Mutating a nanobody against a bacterial MaoC-like domain-containing protein

The target is a bacterial MaoC-like domain-containing protein: MTEKLRFDEIELGYEIPPQSKGINQEKITRNAEASLDYNPIHIDPEYCRKINLLGKGTTIAHGMMTLSFMGKIVTDWAYPAGGYMKSLEGKFTAPVRPGEEITVHAVVTEKHYMAKNEDNFVVLDVWCENQDKTKVSVGKASAVIPH

The starting nanobody, numbered sequentially along the chain: DVQLVESGGGLVQAGGSLRVSCAASGRTSDLYTMGWFRQAPGKEREFVAAIILSPDITYYADSVKGRFTISRDSAKNTVYLQMNSLKPEDTAVYYCAARGRDSNEGGSFRDAVAYWGQGTQVTVSS

Folding the sequences together gives this model.
Amino acid sequence: MTEKLRFDEIELGYEIPPQSKGINQEKITRNAEASLDYNPIHIDPEYCRKINLLGKGTTIAHGMMTLSFMGKIVTDWAYPAGGYMKSLEGKFTAPVRPGEEITVHAVVTEKHYMAKNEDNFVVLDVWCENQDKTKVSVGKASAVIPH
Amino acid sequence: DVQLVESGGGLVQAGGSLRVSCAASGRTSDLYTMGWFRQAPGKEREFVAAIILSPDITYYADSVKGRFTISRDSAKNTVYLQMNSLKPEDTAVYYCAARGRDSNEGGSFRDAVAYWGQGTQVTVSS
């Protein structure tokens, strides 16, 4: 019988094992297709080279892509425990470009004991950084983890 | 290797404030998290507060949340613990602790501490 994570086993400062994702233009373009966000800054390298809005002449990933990575690291951790992500908010702090590798981190910074044990939840600080350790997104999540 | 040196401990009245410091020296560029543990006589060492060094994420034991604040001065490789509204039960030896970056693992700060200071005594009189 596989023992699953229980709320009482979670220590403050617990870090979920980091997850890494490579970013390329194909992934960004697929996200544009899925989201119907075809802004040329995401899908048109020639436009970005000419306009050069952010100083590098490349396309950039949609901000929602790194928000989804932050959601995924929390959900992948909480779901096997019978839990779920209660909330997620995020802020984009630097652009993400094709060719970059994004590493997602999460740390438990609060534990909340509720009147019903099934409602106990943790707060996690989450963040994404690129291969140069530049912070590209930051956020907070909360996740219900059963007793 | 990294060396941690605490300072600033002492005797203080209940309700008072005290700030302890931890200066890190040696290969400090590898440090990932610094924090504080404390140990009262006859008790196990317990977690107090920690700061993840970039992006400066802090977290606290429930017994000190709202009263203690951890901060750092990156120019001096120094971490501070500001202790306000002190209680007699805060009496303990306070130990600075640090972990290095471990790219392959998550886990708790307690289990990953690689470096300990020698401790500084904080005594809170009633």
């Amino acid at each position: 019988m596989t023992e699953k994570l229980r709320f009482d086993e979670i220590e403050l400062g617990y870090e979920i094992p980091p997850q890494s994702k490579g970013i390329n233009q194909e992934k960004i373009t697929r996200n544009a297709e899925a989201s119907l966000d075809y802004n040329p800054i995401h899908i048109d390298p020639e436009y970005c080279r000419k306009i050069n809005l952010l100083g590098k002449g490349t396309t950039i990933a949609h901000g929602m892509m790194t928000l989804s990575f932050m959601g995924k690291i929390v959900t992948d951790w909480a779901y096997p425990a019978g839990g779920y992500m209660k909330s997620l908010e995020g802020k984009f702090t630097a652009p993400v470009r094709p060719g970059e590798e994004i590493t997602v981190h999460a740390v438990v910074t609060e534990k909340h004991y509720m009147a019903k044990n099934e409602d106990n939840f943790v707060v996690l600080d989450v963040w994404c950084e690129n291969q140069d350790k530049t912070k590209v997104s930051v956020g907070k999540a909360s996740a219900v983890i059963p007793h | 290797d990294v060396q941690l040196v605490e300072s600033g401990g002492g005797l203080v009245q209940a309700g008072g404030s005290l700030r302890v410091s931890c200066a890190a020296s040696g290969r400090t560029s590898d440090l990932y998290t610094m924090g504080w543990f404390r140990q009262a006589p006859g008790k196990e060492r317990e977690f107090v507060a920690a700061i993840i060094l970039s992006p400066d994420i802090t977290y606290y034991a429930d017994s000190v949340k709202g009263r203690f604040t951890i901060s750092r001065d990156s120019a001096k490789n120094t971490v501070y613990l500001q202790m306000n509204s002190l209680k007699p039960e805060d009496t303990a030896v306070y130990y600075c602790a640090a972990r290095g970056r471990d790219s392959n693992e998550g886990g708790s700060f307690r289990d990953a501490v690689a470096y300990w200071g020698q401790g500084t005594q904080v005594t809170v009189s009633s």

All structures and binding outcomes here are computed predictions, and none has been checked by experiment.

1. The first variant is Y32T+I52L. In the starting template, CDR1 Tyr32 hydrogen-bonds to and rests against target Glu15, while CDR2 Ile52 sits on target Val107 and Trp127. Predicted binding is reduced. Thr32 makes no lasting contact and Leu52 keeps only Trp127, so either mutation could be responsible.

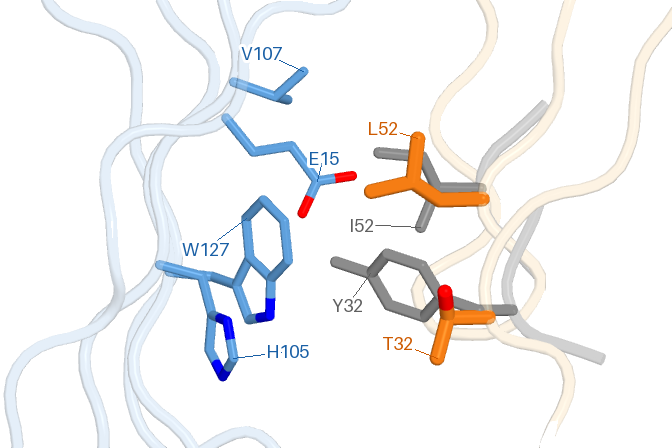
Y32T+I52L near target Glu15, His105, Val107 and Trp127, with old side chains gray, new ones orange and target residues blue. These views use one predicted model apiece and draw its polar contacts as dashes; some don't hold up in repeat predictions, and the text doesn't count them.

2. R99N+G106P changes two CDR3 residues: Arg99 grazes target Glu15, and Gly106 brushes target Glu15, Ile16 and Pro17. Computed binding goes down sharply. The nanobody can no longer be placed reliably. Proline may forbid a backbone shape that glycine allows, and removing a positive charge near Glu15 could also hurt.

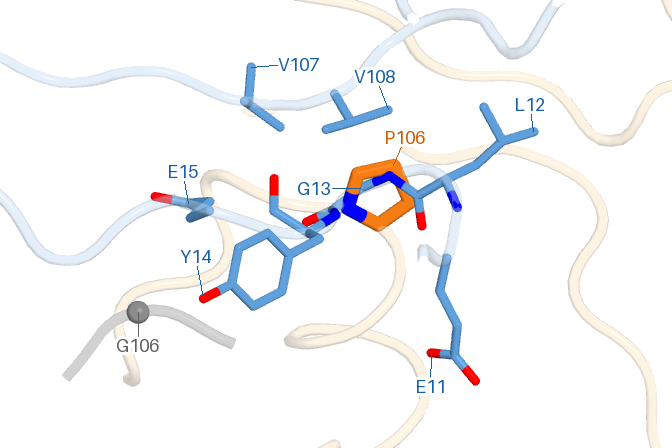
G106P overlaid on the template's pose, near target Glu11 through Glu15.

3. Next is Y59H+R99Y. CDR2 Tyr59 lies against target Leu12, Gly13 and Thr109, and Arg99 has its light contact with target Glu15. The result is a large predicted loss. No trustworthy pose emerges, though histidine plausibly covers that patch less well than the larger tyrosine.

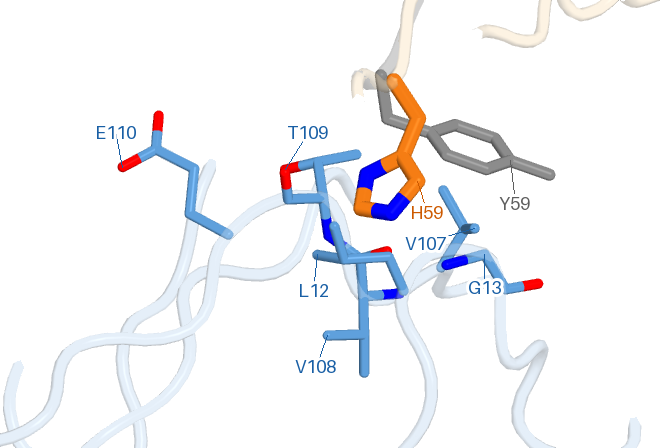
Y59H superimposed on the template's pose, with target Leu12, Gly13 and Thr109.

4. Y32F+G106M+S108N replaces Tyr32 and Gly106, both beside target Glu15, and CDR3 Ser108, which hydrogen-bonds to target Glu11. The variant ranks far lower. Phe32 touches target Glu15, His105 and Trp127 but lacks the hydrogen-bonding hydroxyl. Met106 reaches target Pro17, Asn108 bonds to the target backbone at Glu9 and Glu11, and binder Ile57 leaves target Val107. The added contacts apparently cannot offset the lost bond or possible strain in CDR3.

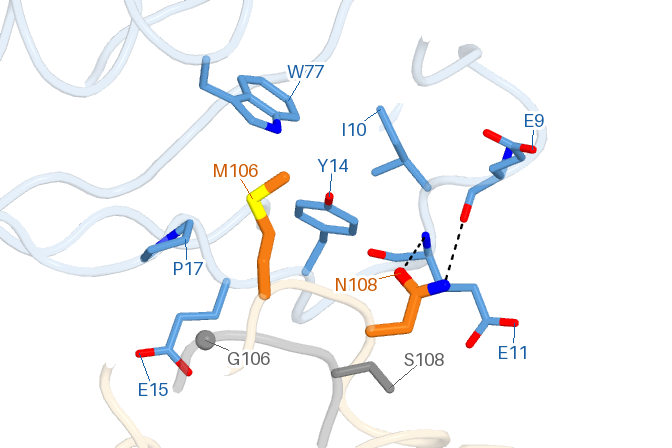
G106M+S108N with target Glu9, Glu11, Glu15 and Pro17.

5. I57L+Y59K alters CDR2, where Ile57 contacts target Val107, Asp125 and Trp127, and Tyr59 covers the patch around target Leu12. Predicted binding is greatly reduced, and the docking becomes uncertain. A flexible, charged lysine is probably a poor substitute for a flat ring, although leucine's different branching may contribute.

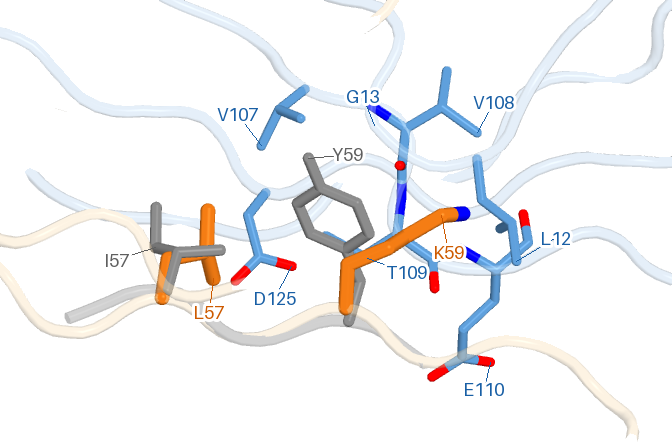
I57L+Y59K laid over the template's pose, with target Leu12, Val107, Thr109 and Asp125.

6. I52V+S108A trims Ile52, on target Val107 and Trp127, and Ser108, bonded to target Glu11. Computed binding goes down. Val52 retains only Trp127, and Ala108 touches Glu11 without a hydrogen bond. Binder Tyr32 gains a bond to target His105, seemingly too little to compensate.

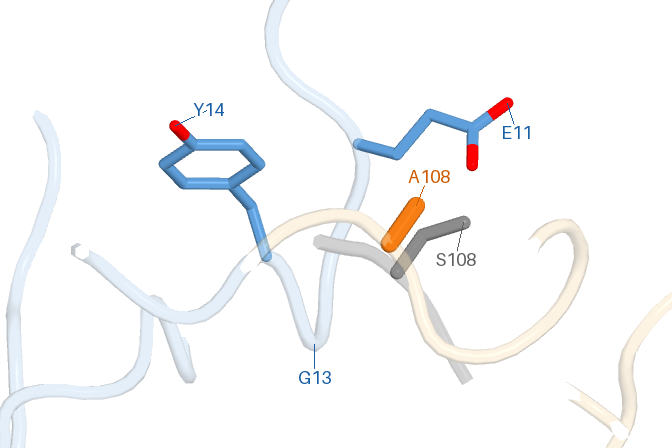
S108A beside target Glu11, Gly13 and Tyr14.

7. Y32W+G107K changes two hydrogen-bond partners of target Glu15: Tyr32, and CDR3 Gly107, which pairs with it backbone to backbone. Predicted binding is essentially unchanged, and the starting design remains the template. Trp32 still bonds to Glu15 and also leans on target His105 and Trp127, while Lys107 keeps the backbone bond. Preserving both bonds may be why the pair is tolerated.

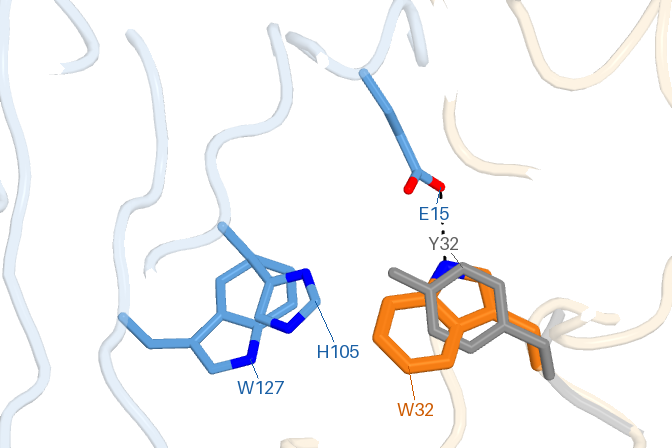
Y32W with target Glu15, His105 and Trp127.

8. In P55N+S108K, the outgoing residues are CDR2 Pro55, nestled against target Trp127 and Lys135, and Ser108 at target Glu11. The pair is predicted to be very harmful. With no dependable pose, the cause is a guess: asparagine gives up proline's rigid nonpolar ring, and lysine may be too long for its spot despite complementing Glu11 in charge.

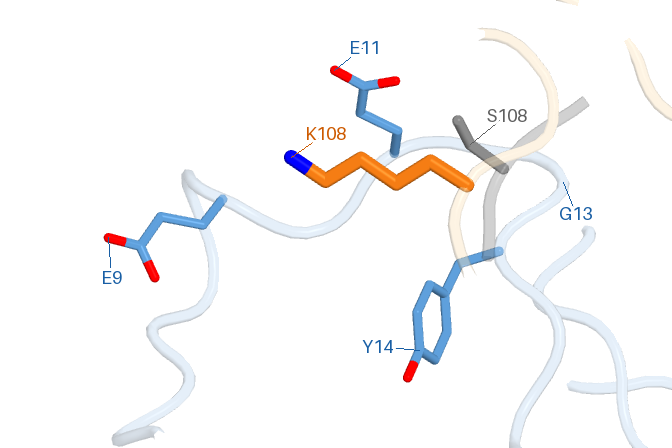
S108K near target Glu9, Glu11, Gly13 and Tyr14.

9. Y32M+S108T swaps the side chains that hydrogen-bond to target Glu15 and Glu11, respectively. A large predicted loss follows. Both replacements still touch those glutamates, and Thr108 adds target Tyr14, but neither hydrogen bond survives. That may outweigh what binder Arg101 gains, a salt bridge to target Glu129 and contact with target Lys133.

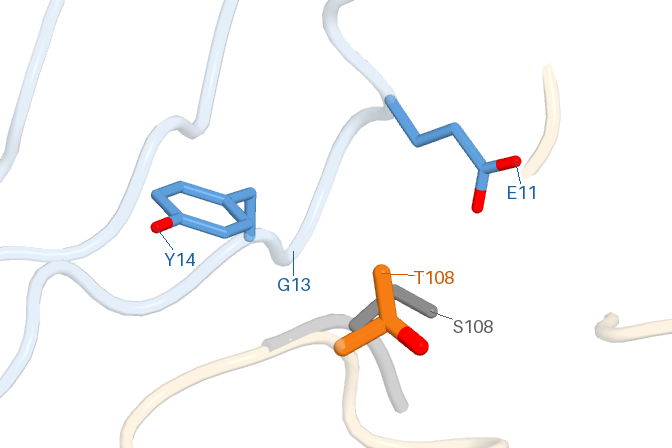
S108T alongside target Glu11, Gly13 and Tyr14.

10. N104P+E105W falls in CDR3, where Asn104 has no stable contact and Glu105 only skims target Pro18. Predicted binding is improved, and this becomes the template. Trp105 spreads across target Glu15, Pro17 and Pro18, while Pro104 stays off the target. Binder Tyr32 picks up target His105, Arg101 bridges to target Glu129, and Ile57 loses target Val107. Aromatic rings stack well on prolines, and a negative charge near Glu15 is gone, so Trp105 is a plausible contributor, but Pro104 may also help by stiffening the loop.

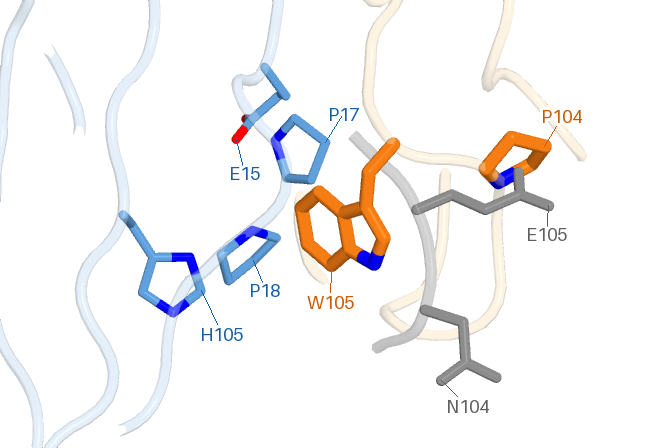
N104P+E105W with target Glu15, Pro17, Pro18 and His105.

11. S54D+G107K mutates CDR2 Ser54, in glancing contact with target Trp127 and Lys133, and Gly107, backbone-bonded to target Glu15. Computed binding goes up, so both mutations are carried forward. Asp54 forms a salt bridge with target Lys135, and Lys107 preserves the backbone bond. The new bridge could explain the gain, even though binder Asp111 now sits near the like-charged target Glu11 and Gly106 loses a backbone hydrogen bond to target Tyr14.

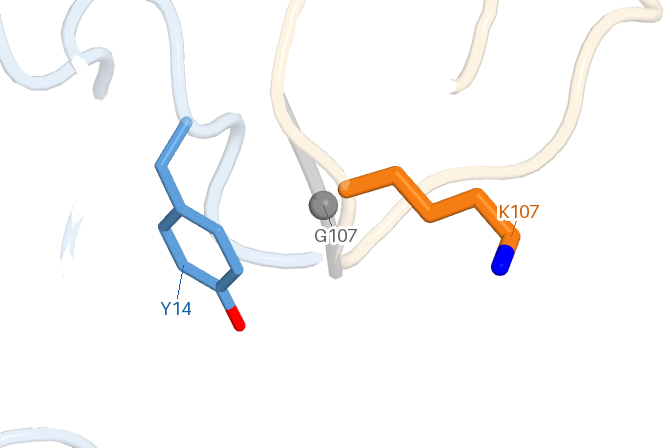
G107K next to target Tyr14.

12. T33S+P55Y replaces CDR1 Thr33, at the fringe of target Glu15, and Pro55, on target Trp127 and Lys135. This ranks much lower than the template. Ser33 has no persistent contact, and Tyr55 keeps Trp127 but trades Lys135 for contact and a hydrogen bond with target Glu129. Binder Tyr32 and Ile52 both come off Trp127, and Tyr32 loses its bond to target His105, although Arg99 gains a salt bridge to Glu15. The bulky ring may be displacing its neighbors.

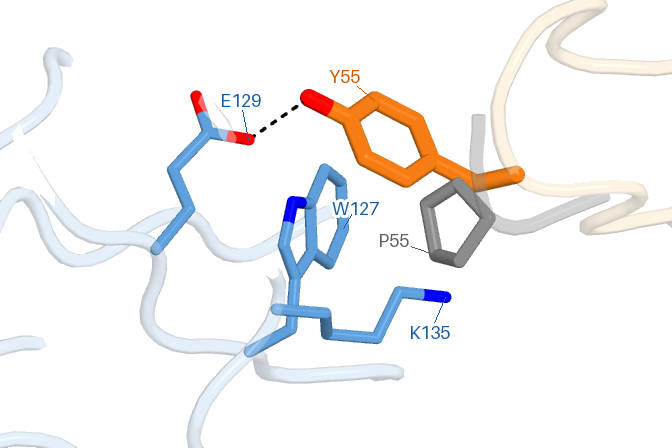
P55Y with target Trp127, Glu129 and Lys135.

13. P55M+W105I exchanges two rings: Pro55, against target Trp127 and Lys135, and Trp105, over target Glu15, Pro17 and Pro18. Computed binding drops steeply, leaving no credible pose. Open-chain hydrophobic residues may simply lack the shapes these sites need.

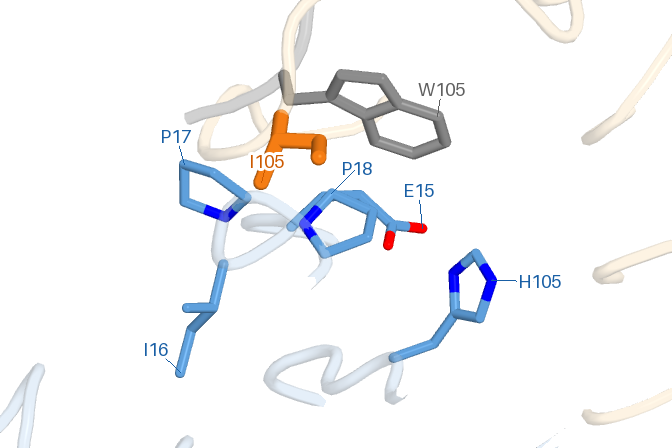
W105I placed on the template's pose, with target Glu15 through Pro18 and His105.

14. W105K+K107G takes Trp105 from target Glu15, Pro17 and Pro18 and returns Lys107, backbone-bonded to Glu15, to glycine. Predicted binding is strongly reduced. Lys105 scarcely reaches Pro18, whereas Gly107 keeps the backbone bond. Binder Tyr32 loses its hold on target Trp127 and its bond to target His105, and Arg101 its bridge to target Glu129, though Arg99 gains one to Glu15. The missing tryptophan surface seems the likelier cause.

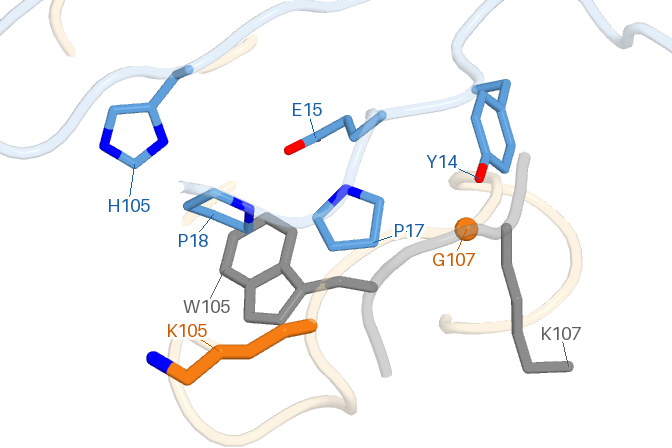
W105K+K107G near target Tyr14, Glu15, Pro17 and Pro18.

15. Y32R+D56E+A114S changes Tyr32, now bonded to target Glu15 and His105 and touching target Trp127, plus CDR2 Asp56 and CDR3 Ala114, neither in lasting contact. The variant ranks higher and becomes the template. Arg32 forms a salt bridge with Glu15, while Glu56 and Ser114 remain unengaged. Framework Phe47 meets target Leu12, and Arg99 bonds to the backbone of target Gly13. In exchange, binder Arg101 leaves target Glu129 and Lys133, Ser108 loses its bond to target Glu11, and Asp54 nears the like-charged Glu129. Charge pairing at Glu15 is a reasonable explanation, though no variant isolates it.

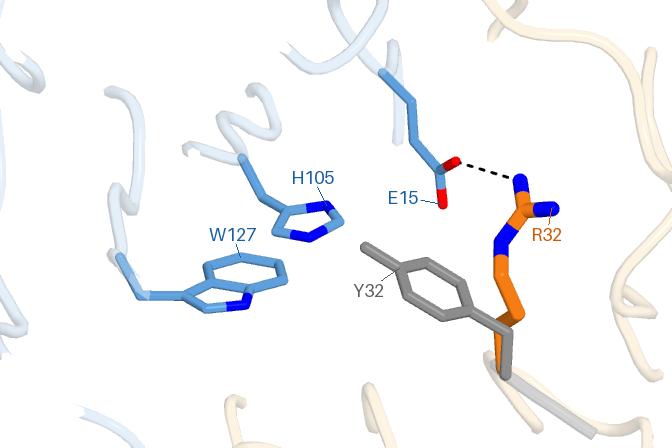
Y32R with target Glu15, His105 and Trp127.

16. Y59E+W105L substitutes two aromatics: Tyr59, on target Leu12, Gly13 and Thr109, and Trp105, on target Glu15, Pro17 and Pro18. The predicted loss is large, and the complex cannot be modelled with confidence. Both patches probably lose coverage, and glutamate brings charge to a mostly uncharged spot.

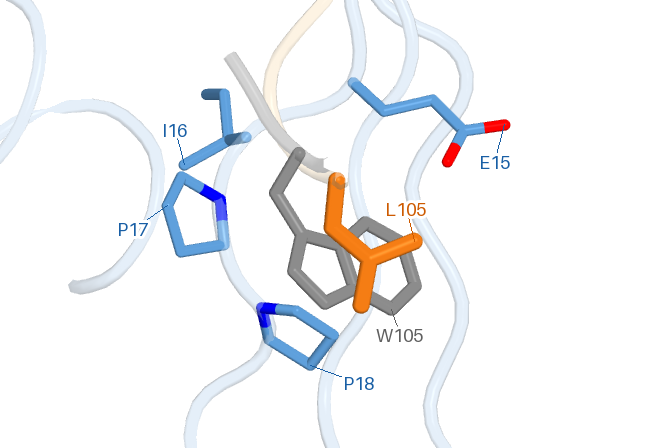
W105L overlaid on the template's pose, with target Glu15 through Pro18.

17. R99H+F109W is confined to CDR3. Arg99 now salt-bridges to target Glu15 and bonds to the backbone of target Gly13, while Phe109 pairs its backbone with that of target Leu12. Computed binding goes far down. No reliable pose shows why, but the shorter, mostly neutral histidine is unlikely to reproduce arginine's bonds, and tryptophan may crowd the loop.

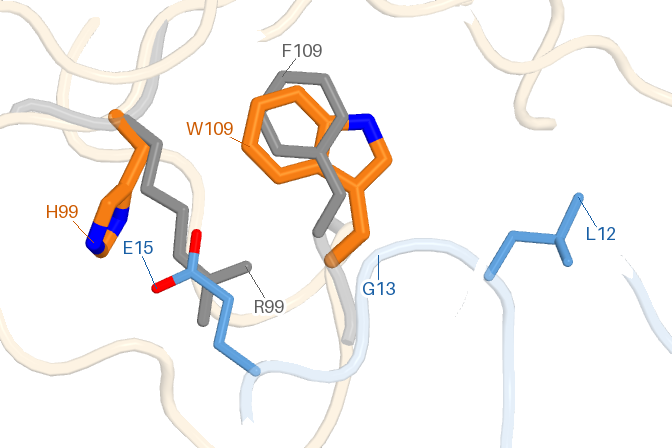
R99H+F109W superimposed on the template's pose, with target Leu12, Gly13 and Glu15.

The best design overall is variant 15, which carries Y32R+S54D+D56E+N104P+E105W+G107K+A114S. It ranks far higher than the start and has a confidently predicted interface.

Its sequence: DVQLVESGGGLVQAGGSLRVSCAASGRTSDLRTMGWFRQAPGKEREFVAAIILDPEITYYADSVKGRFTISRDSAKNTVYLQMNSLKPEDTAVYYCAARGRDSPWGKSFRDAVSYWGQGTQVTVSS

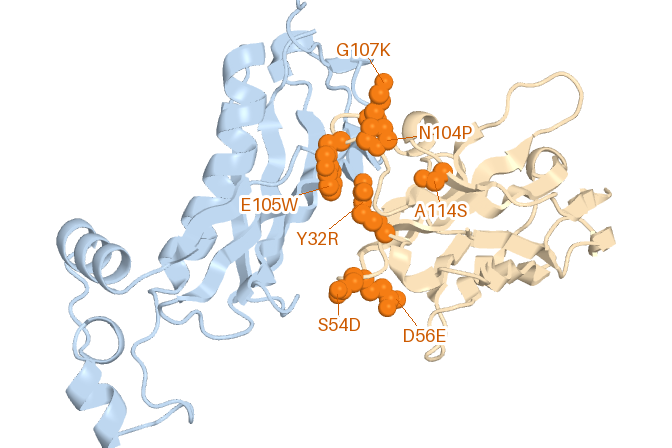
The whole final complex, with the target pale blue, the nanobody pale orange and side chains that differ from the start as orange spheres.

The predictions favor a binder that surrounds target Glu15 with polar partners. Arginines at binder positions 32 and 99 supply salt bridges, and the backbone at 106 and 107 adds hydrogen bonds. Further along CDR3, the Phe109 backbone pairs with target Leu12, and Arg110 bridges to target Glu11. In CDR2, an acidic residue at 54 complements target Lys135.

They also favor shape-matched packing: tryptophan at binder position 105 over target Pro17 and Pro18, Tyr59 and Phe47 at target Leu12, and the compact, nonpolar Ile52, Pro55 and Ile57 around target Trp127.

Mutations always came in groups, so the things to avoid are inferences. Predicted binding falls in variants that remove the aromatic at binder position 105, replace Ile52, Pro55, Tyr59, Arg99 or Gly106, or leave position 32 without a polar bond to target Glu15. Binder position 108 seems best left as serine, perhaps for its size, since the best design does without its hydrogen bond. Additional contacts alone do not ensure a predicted gain, especially when they come at the expense of existing ones.